# Designing a minibinder against a bifunctional NMN adenylyltransferase/Nudix hydrolase

The binder covered a largely helical surface near the C-terminal end of the target sequence, where alanine, valine and leucine side chains lay among acidic residues and a loop bearing arginines. The target was a bifunctional NMN adenylyltransferase/Nudix hydrolase from Alphaproteobacteria, and the binder was a miniprotein of 80 residues. All structures and binding effects described here came from computation, not from experiment.

Target sequence: MNGVSNRPALAALAVTVHDDHVLLVRRRKEPDRGLWGYPGGHVEAGETVAVAAARELAEETGVRAEPLRTLGGIDEIGHHGDGAVKHHYYLVAVQCRYLAGVPQAADDAEEAAWIPVADVLARRIEMSDYVDDLLEQVLASA

Starting binder sequence: MKTEEEQEKAVKIIANIARPLVRLPNYRGKYSLEDYLEMFLEFRERSKKRPLSVFSKGLSEEEIRRGIKEAMEELERLEQ

The predicted pose of the binder on its target:
Amino acid sequence: MNGVSNRPALAALAVTVHDDHVLLVRRRKEPDRGLWGYPGGHVEAGETVAVAAARELAEETGVRAEPLRTLGGIDEIGHHGDGAVKHHYYLVAVQCRYLAGVPQAADDAEEAAWIPVADVLARRIEMSDYVDDLLEQVLASA
Amino acid sequence: MKTEEEQEKAVKIIANIARPLVRLPNYRGKYSLEDYLEMFLEFRERSKKRPLSVFSKGLSEEEIRRGIKEAMEELERLEQ
Repeated sequence: MNGVSNRPALAALAVTVHDDHVLLVRRRKEPDRGLWGYPGGHVEAGETVAVAAARELAEETGVRAEPLRTLGGIDEIGHHGDGAVKHHYYLVAVQCRYLAGVPQAADDAEEAAWIPVADVLARRIEMSDYVDDLLEQVLASA
Repeated sequence: MKTEEEQEKAVKIIANIARPLVRLPNYRGKYSLEDYLEMFLEFRERSKKRPLSVFSKGLSEEEIRRGIKEAMEELERLEQ
């Protein structure tokens, strides 16, 4: 039955701002291959969204951070050329506080780097949707 | 309809967003208040239908201008 592969999946993103830079990774795989976005991935069974965000951040970049609060959720839905659903994620963004580590791409990330917040706000990099919106929320609350 | 308190909160929100921008080395000292205002008004226009964007929340041009000005004045005070 086709419902198993098409069911929405819960994922967490880590939004970590430190010294006027935000920690981003460049995607190695679809969706958004080649675009900069927040570290993140699936929430595992028995794991909170906050724990998942910090775990995925560490796995993809080597950076440790403390999850602070949820920023909001985003539906990410992709379709095949025939209109059938290709993927559906519900992405929960979590604000994180940097603790330690130097970003180094690992796991599914091609690159990992501290990006100046101004370059995200000015859209000077190729990035996934909502990267600037979520950054704005973190900065607004500073 | 915004109260004065709501307006001051909006100004502070903008100042918080502008603060890291005006302090970056490749922006610092290179752009006027009007340059930043134009940039932020573009952010607002792009964001009208983006519910997670701070700029979709009905920020007026005057609130944006005041917030940017506060961030720039903070930087000036640090540089003296």

At the start, the binder's first helix lay against target V117, A118, L139 and A140. Its second helix reached target L121 and R123, and the following loop ran along target D132, D133, E136 and Q137. Each variant was built on, and compared with, the best design so far, called the template.

## 1. Position 26

The first variant changed N to H at position 26, a loop site where the asparagine had no lasting contact with the target. This variant gained predicted affinity and became the template.

The histidine lay against target R124 and hydrogen-bonded to it, while binder Y27 gave up its own bond to that arginine. The ring probably helped by offering both a flat surface and a polar nitrogen.

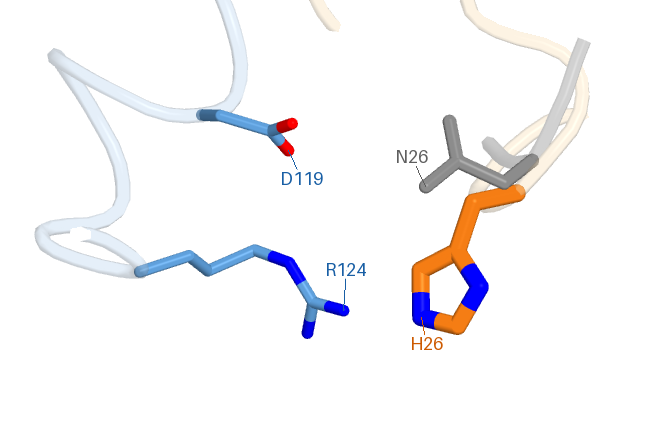
N to H at position 26 beside target D119 and R124, with the old side chain in gray, the new one in orange and target residues in blue. Throughout, dashed lines are the polar contacts of just the one model drawn; the description keeps to bonds found in a majority of the models.

## 2. Positions 13, 21 and 50

This variant combined I to E at position 13, L to M at position 21 and R to F at position 50. In the first helix, I13 had touched target A140 and L21 target A118. Loop residue R50 had formed salt bridges with target D132 and D133, close to the positive charge of target R123. The prediction: little change in binding, so the template stayed.

E13 still touched target A140, M21 reached target L121 and A122, and F50 rested on target I74, D133 and L134. Binder S53 and V54 lost their hydrogen bonds to target E136. New packing may have offset lost polar contacts.

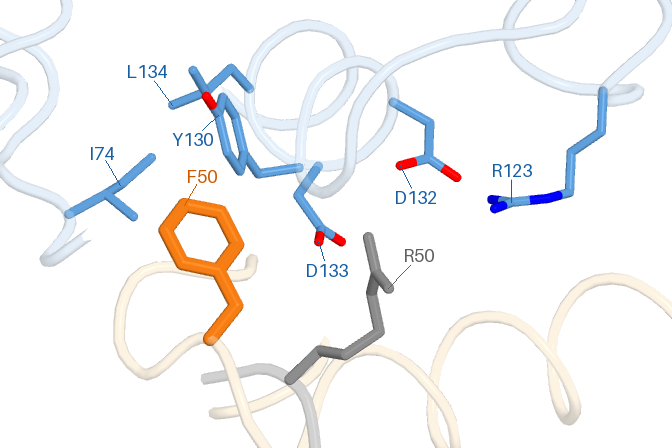
R to F at position 50, with target I74, R123, Y130, D132, D133 and L134.

## 3. Position 50

The mutation R to L at position 50 replaced the same arginine, the partner of target D132 and D133. Against the target, it made for a far worse predicted binder and was dropped.

No reliable bound arrangement emerged. Leucine cannot form salt bridges and perhaps could not compensate as an aromatic ring might, although the phenylalanine had come with other mutations.

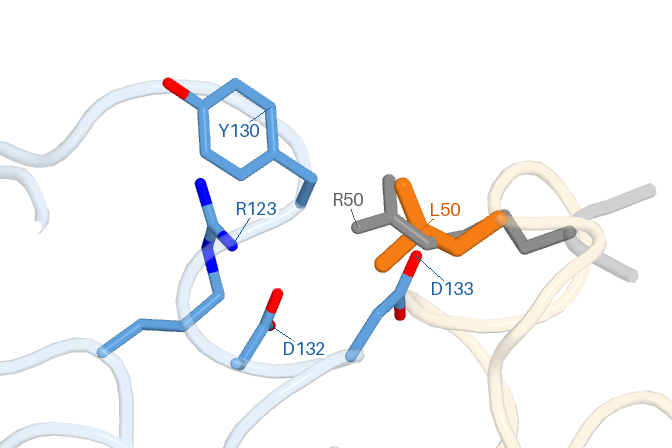
R to L at position 50, with target R123, Y130, D132 and D133.

## 4. Positions 16 and 21

The first helix received N to R at position 16 and L to F at position 21. N16 had hydrogen-bonded to the backbone of target A140, and L21 had touched target A118. When these were introduced, what we saw was much tighter predicted binding, and both entered the template.

R16 kept the backbone bond and lay along target L139, A140 and A142, while F21 spanned target A118 and L121. Elsewhere, binder R23 gained a salt bridge with target D20, binder F43 reached target A122, and binder R46 bonded to the backbone of target L121. Fuller coverage of the nonpolar surface was a plausible cause, but neither mutation was tested alone.

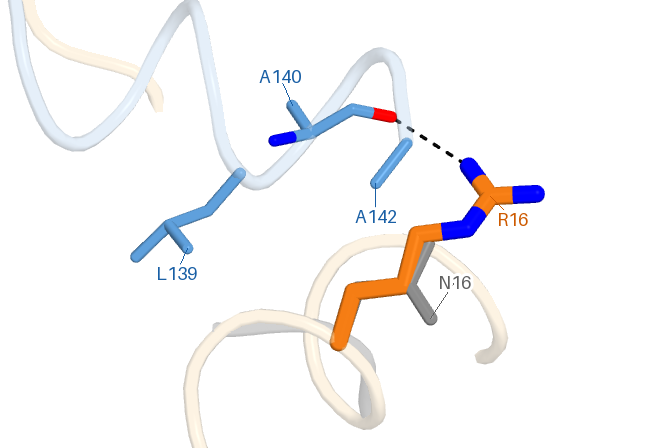
N to R at position 16, with target L139, A140 and A142.

## 5. Position 43

In the second helix, F to M at position 43 replaced a ring that had rested on target L121 and A122. After this mutation, the binder was expected to bind about as before, and the template kept F43.

The methionine only grazed target L121, which suggested that close packing here contributed little.

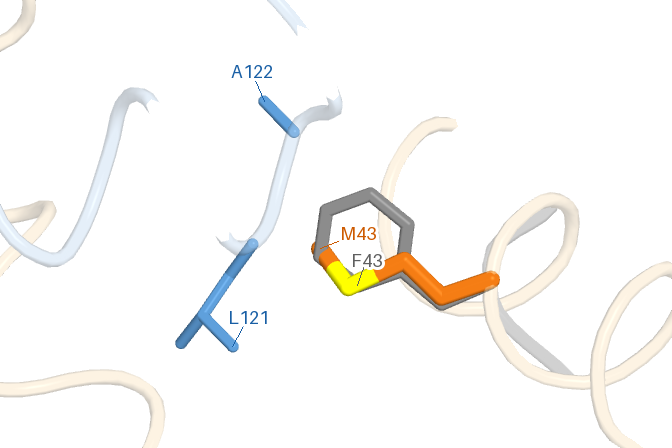
F to M at position 43, with target L121 and A122.

## 6. Positions 43 and 52

Here F to Y at position 43 accompanied L to A at position 52. F43 had touched target L121 and A122. Loop residue L52 had nestled against target I74, Y130 and D133, with its backbone bonded to target Q137. The variant lost a great deal of predicted affinity and was set aside.

Y43 touched target L121 and hydrogen-bonded to target E136, whereas A52 merely brushed target Q137. Removing the leucine's bulk probably left a gap, though a cost from the tyrosine could not be excluded.

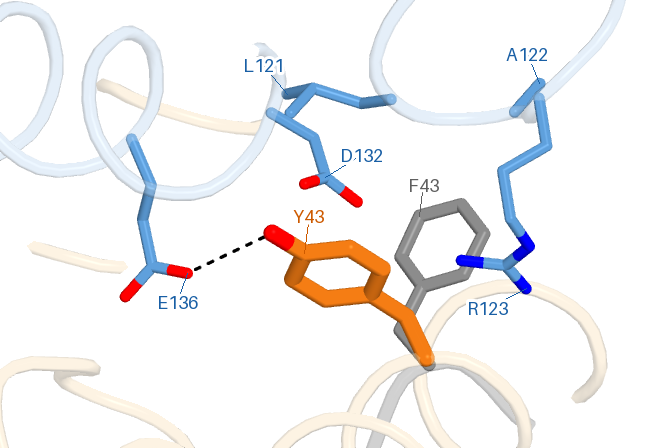
F to Y at position 43, with target L121, A122, R123, D132 and E136.

## 7. Positions 18, 26 and 39

The mutations were A to L at position 18, H to R at position 26 and M to I at position 39. Helical residues A18 and M39 had made no persistent target contact, while H26 had bonded to target R124. The computed result: a far worse binder, which was not kept.

R26 formed a salt bridge with target D119 but placed its positive charge against target R124. L18 and I39 remained off the interface. Charge repulsion, disturbed packing within the binder, or both could have been responsible.

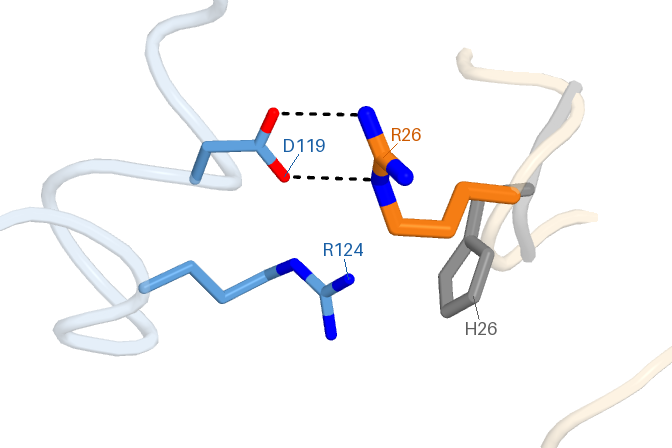
H to R at position 26, with target D119 and R124.

## 8. Position 21

The mutation F to Y at position 21 added a hydroxyl to the ring that had covered target A118 and L121. Against this surface, tyrosine made for a much poorer binder in the prediction, so F21 stayed.

The variant could not be placed on the target with confidence. One reading was that this nonpolar patch offered the hydroxyl no partner to replace the water it would shed.

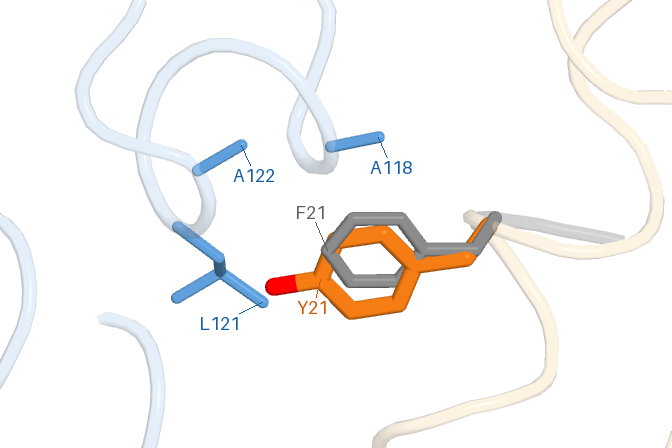
F to Y at position 21, with the variant laid onto the template's pose beside target A118, L121 and A122.

## 9. Position 21

With F to V at position 21, a small branched side chain replaced the ring over target A118 and L121. Once valine was introduced, the modelled binding was far looser, and the template was unchanged.

V21 still touched target A118 but no longer reached L121. The shorter reach probably mattered, and valine's low helix propensity may have added to the cost.

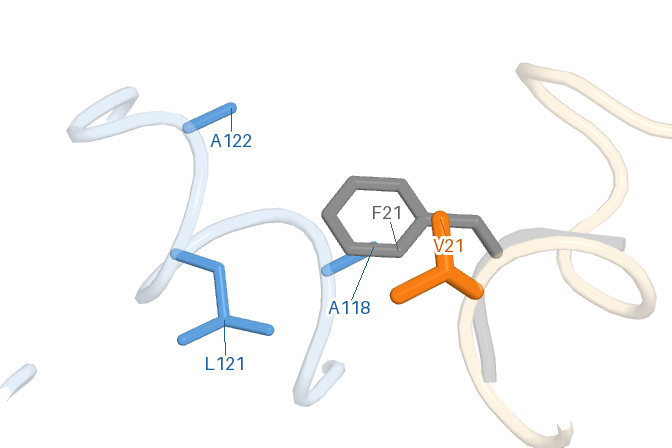
F to V at position 21, with target A118, L121 and A122.

## 10. Positions 23 and 46

This variant paired R to K at position 23, in the first helix, with R to W at position 46, in the second. R23 had formed a salt bridge with target D20. R46 had paired with target D132, bonded to the backbone of target L121 and lain against the like-charged target R123. After these mutations, the binder was predicted to bind more loosely, and neither was retained.

K23 preserved its salt bridge. W46 lay against target A122 and R123 without the arginine's polar bonds, and binder R50 lost a salt bridge with target D129. Weaker pairing with the acidic residues seemed the likeliest cause.

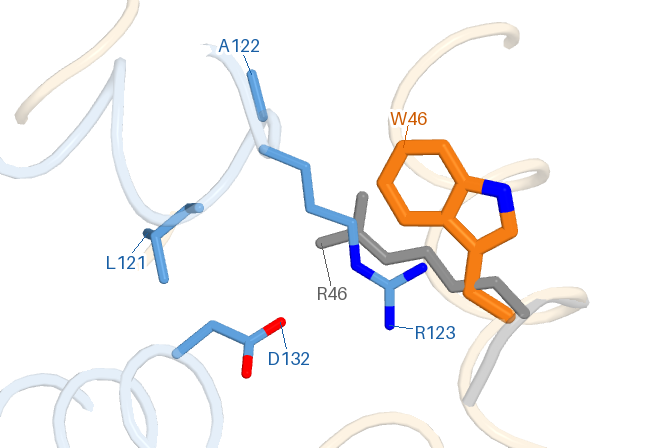
R to W at position 46, with target L121, A122, R123 and D132.

## 11. Positions 21, 46 and 55

Next came F to I at position 21, R to Q at position 46 and F to R at position 55. F21 had covered target A118 and L121, R46 had engaged target L121, R123 and D132, and loop residue F55 had leaned on target E136. This variant lost much of its computed affinity and was discarded.

I21 shifted to target L121 and A122, and Q46 hydrogen-bonded to target R123. R55 paired with target E136 and bonded to the backbone of target L121, but sat near the positive target R123. The new polar bonds apparently did not repay the lost rings and the lost bridge to target D132, though the effects could not be separated.

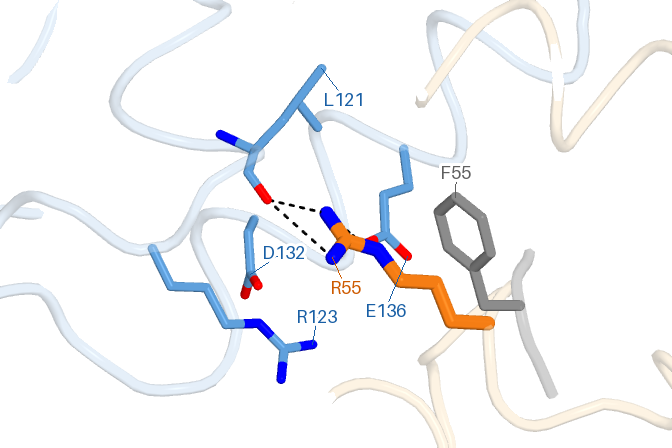
F to R at position 55, with target L121, R123, D132 and E136.

## 12. Positions 16, 24 and 47

This variant carried R to N at position 16, L to D at position 24 and S to K at position 47. R16 had contacted target L139, A140 and A142, loop residue L24 had touched target P116, and S47 in the second helix had lacked a regular target partner. The prediction: a better binder, which became the template.

K47 formed salt bridges with target D132, D133 and E136. The restored N16 bonded to the backbone of target L139, and D24 touched target A118 near the like-charged D119. Binder F43 and R46 lost their contacts with target L121. Placing lysine in the acidic cluster plausibly outweighed these costs, but no variant isolated it.

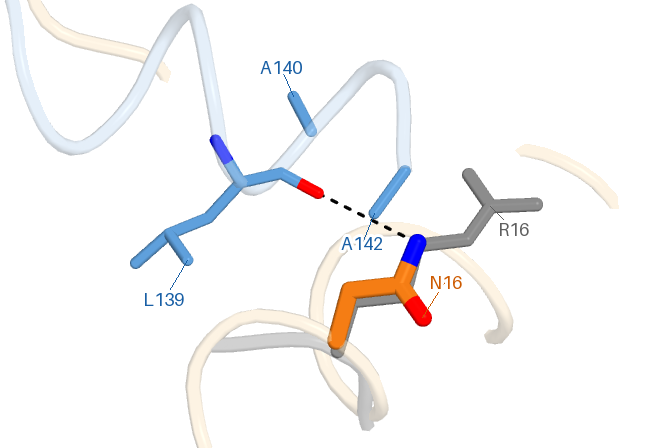
R to N at position 16, with target L139, A140 and A142.

## 13. Position 55

The mutation F to H at position 55 put a smaller, more polar ring where phenylalanine had leaned on target E136. Against the target, it made for an essentially unchanged binder in the calculation, and F55 stayed.

The histidine made only glancing contact with target E136, so this packing was probably a minor contribution.

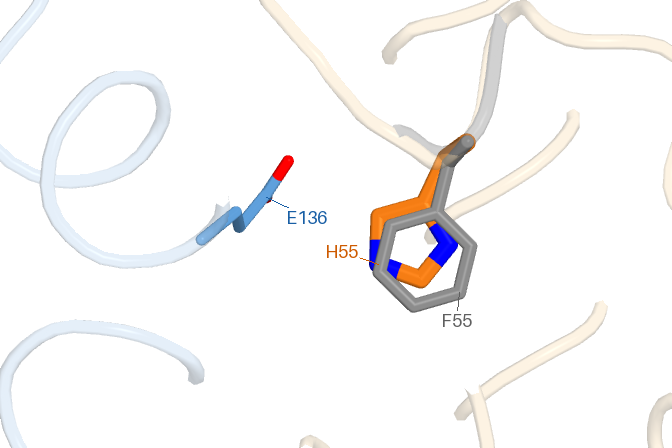
F to H at position 55, with target E136.

## 14. Positions 16, 21 and 43

The mutations were N to L at position 16, F to I at position 21 and F to P at position 43. N16 had bonded to the backbone of target L139, F21 had covered target A118 and L121, and F43 had touched target A122. With these introduced, what we saw was far looser predicted binding, and none was carried forward.

The modelled complex was too uncertain to assign contacts. Leucine's side chain cannot hydrogen-bond, isoleucine lacks the ring's breadth, and proline tends to break helices, so any of them could have contributed.

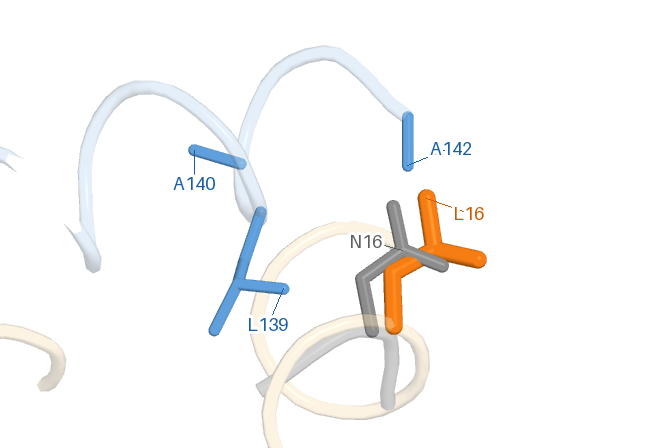
N to L at position 16, with the variant laid onto the template's pose beside target L139, A140 and A142.

## 15. Positions 13, 20 and 32

This variant joined I to A at position 13, P to F at position 20 and S to T at position 32. In the first helix, I13 had touched target A140, and P20 target D20 and V117. Loop residue S32 had made no stable target contact. Afterwards, the binder was expected to bind much as before, and the template stood.

A13 still met target A140, F20 added contact with target L139, and T32 stayed off the interface. The contacts did not explain why the extra packing brought no gain.

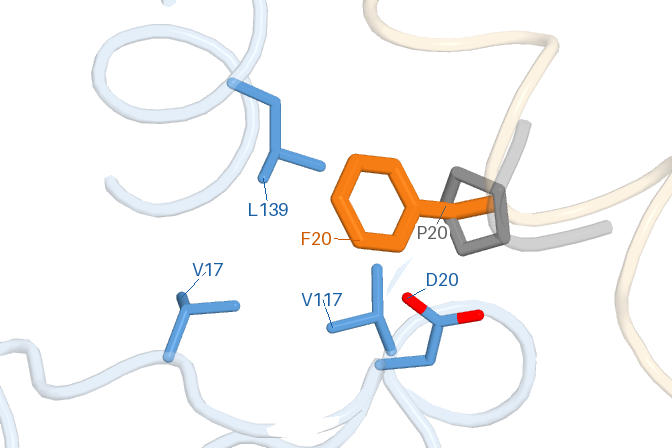
P to F at position 20, with target V17, D20, V117 and L139.

## 16. Positions 13 and 20

Here I to L at position 13 and P to V at position 20 altered the same contacts, with target A140 and with target D20 and V117 respectively. The variant roughly kept its predicted affinity and did not replace the template.

L13 touched target A140, and V20 lay against target V117, A118 and L139. As in the previous variant, binder N16 moved its hydrogen bond from the backbone of target L139 to that of A140. Both mutated sites appeared tolerant of side-chain size.

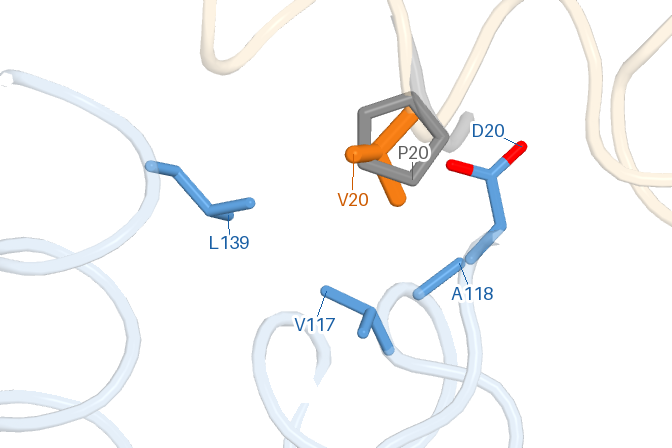
P to V at position 20, with target D20, V117, A118 and L139.

## What the predictions favored

The best design was variant 12, with far better predicted binding than the start. It carried L to F at position 21, L to D at position 24, N to H at position 26 and S to K at position 47, while position 16 had returned to asparagine.

Final binder sequence: MKTEEEQEKAVKIIANIARPFVRDPHYRGKYSLEDYLEMFLEFRERKKKRPLSVFSKGLSEEEIRRGIKEAMEELERLEQ

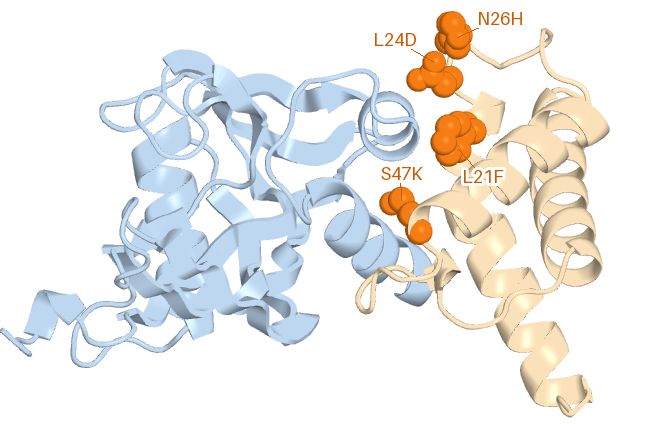
The whole final complex, with the target in pale blue, the binder in pale orange and the side chains that differ from the start as orange spheres.

The predictions favored a binder with phenylalanine at position 21, over target A118 and L121, and histidine at position 26, against target R124. They also favored positive side chains at binder positions 46, 47 and 50, around the acidic cluster of target D129, D132, D133 and E136, and leucine at position 52, against target I74 and Y130. Single mutations supported the choices at 21, 26 and 50, whereas the others rested on combined variants.

Binder positions 13 and 20 accepted varied side chains, position 43 tolerated methionine, and position 55 tolerated histidine. The predictions argued against tyrosine or a smaller branched residue at 21, and against leucine at 50. Less directly, they disfavored arginine at 26, proline at 43, an uncharged residue at 46 and alanine at 52.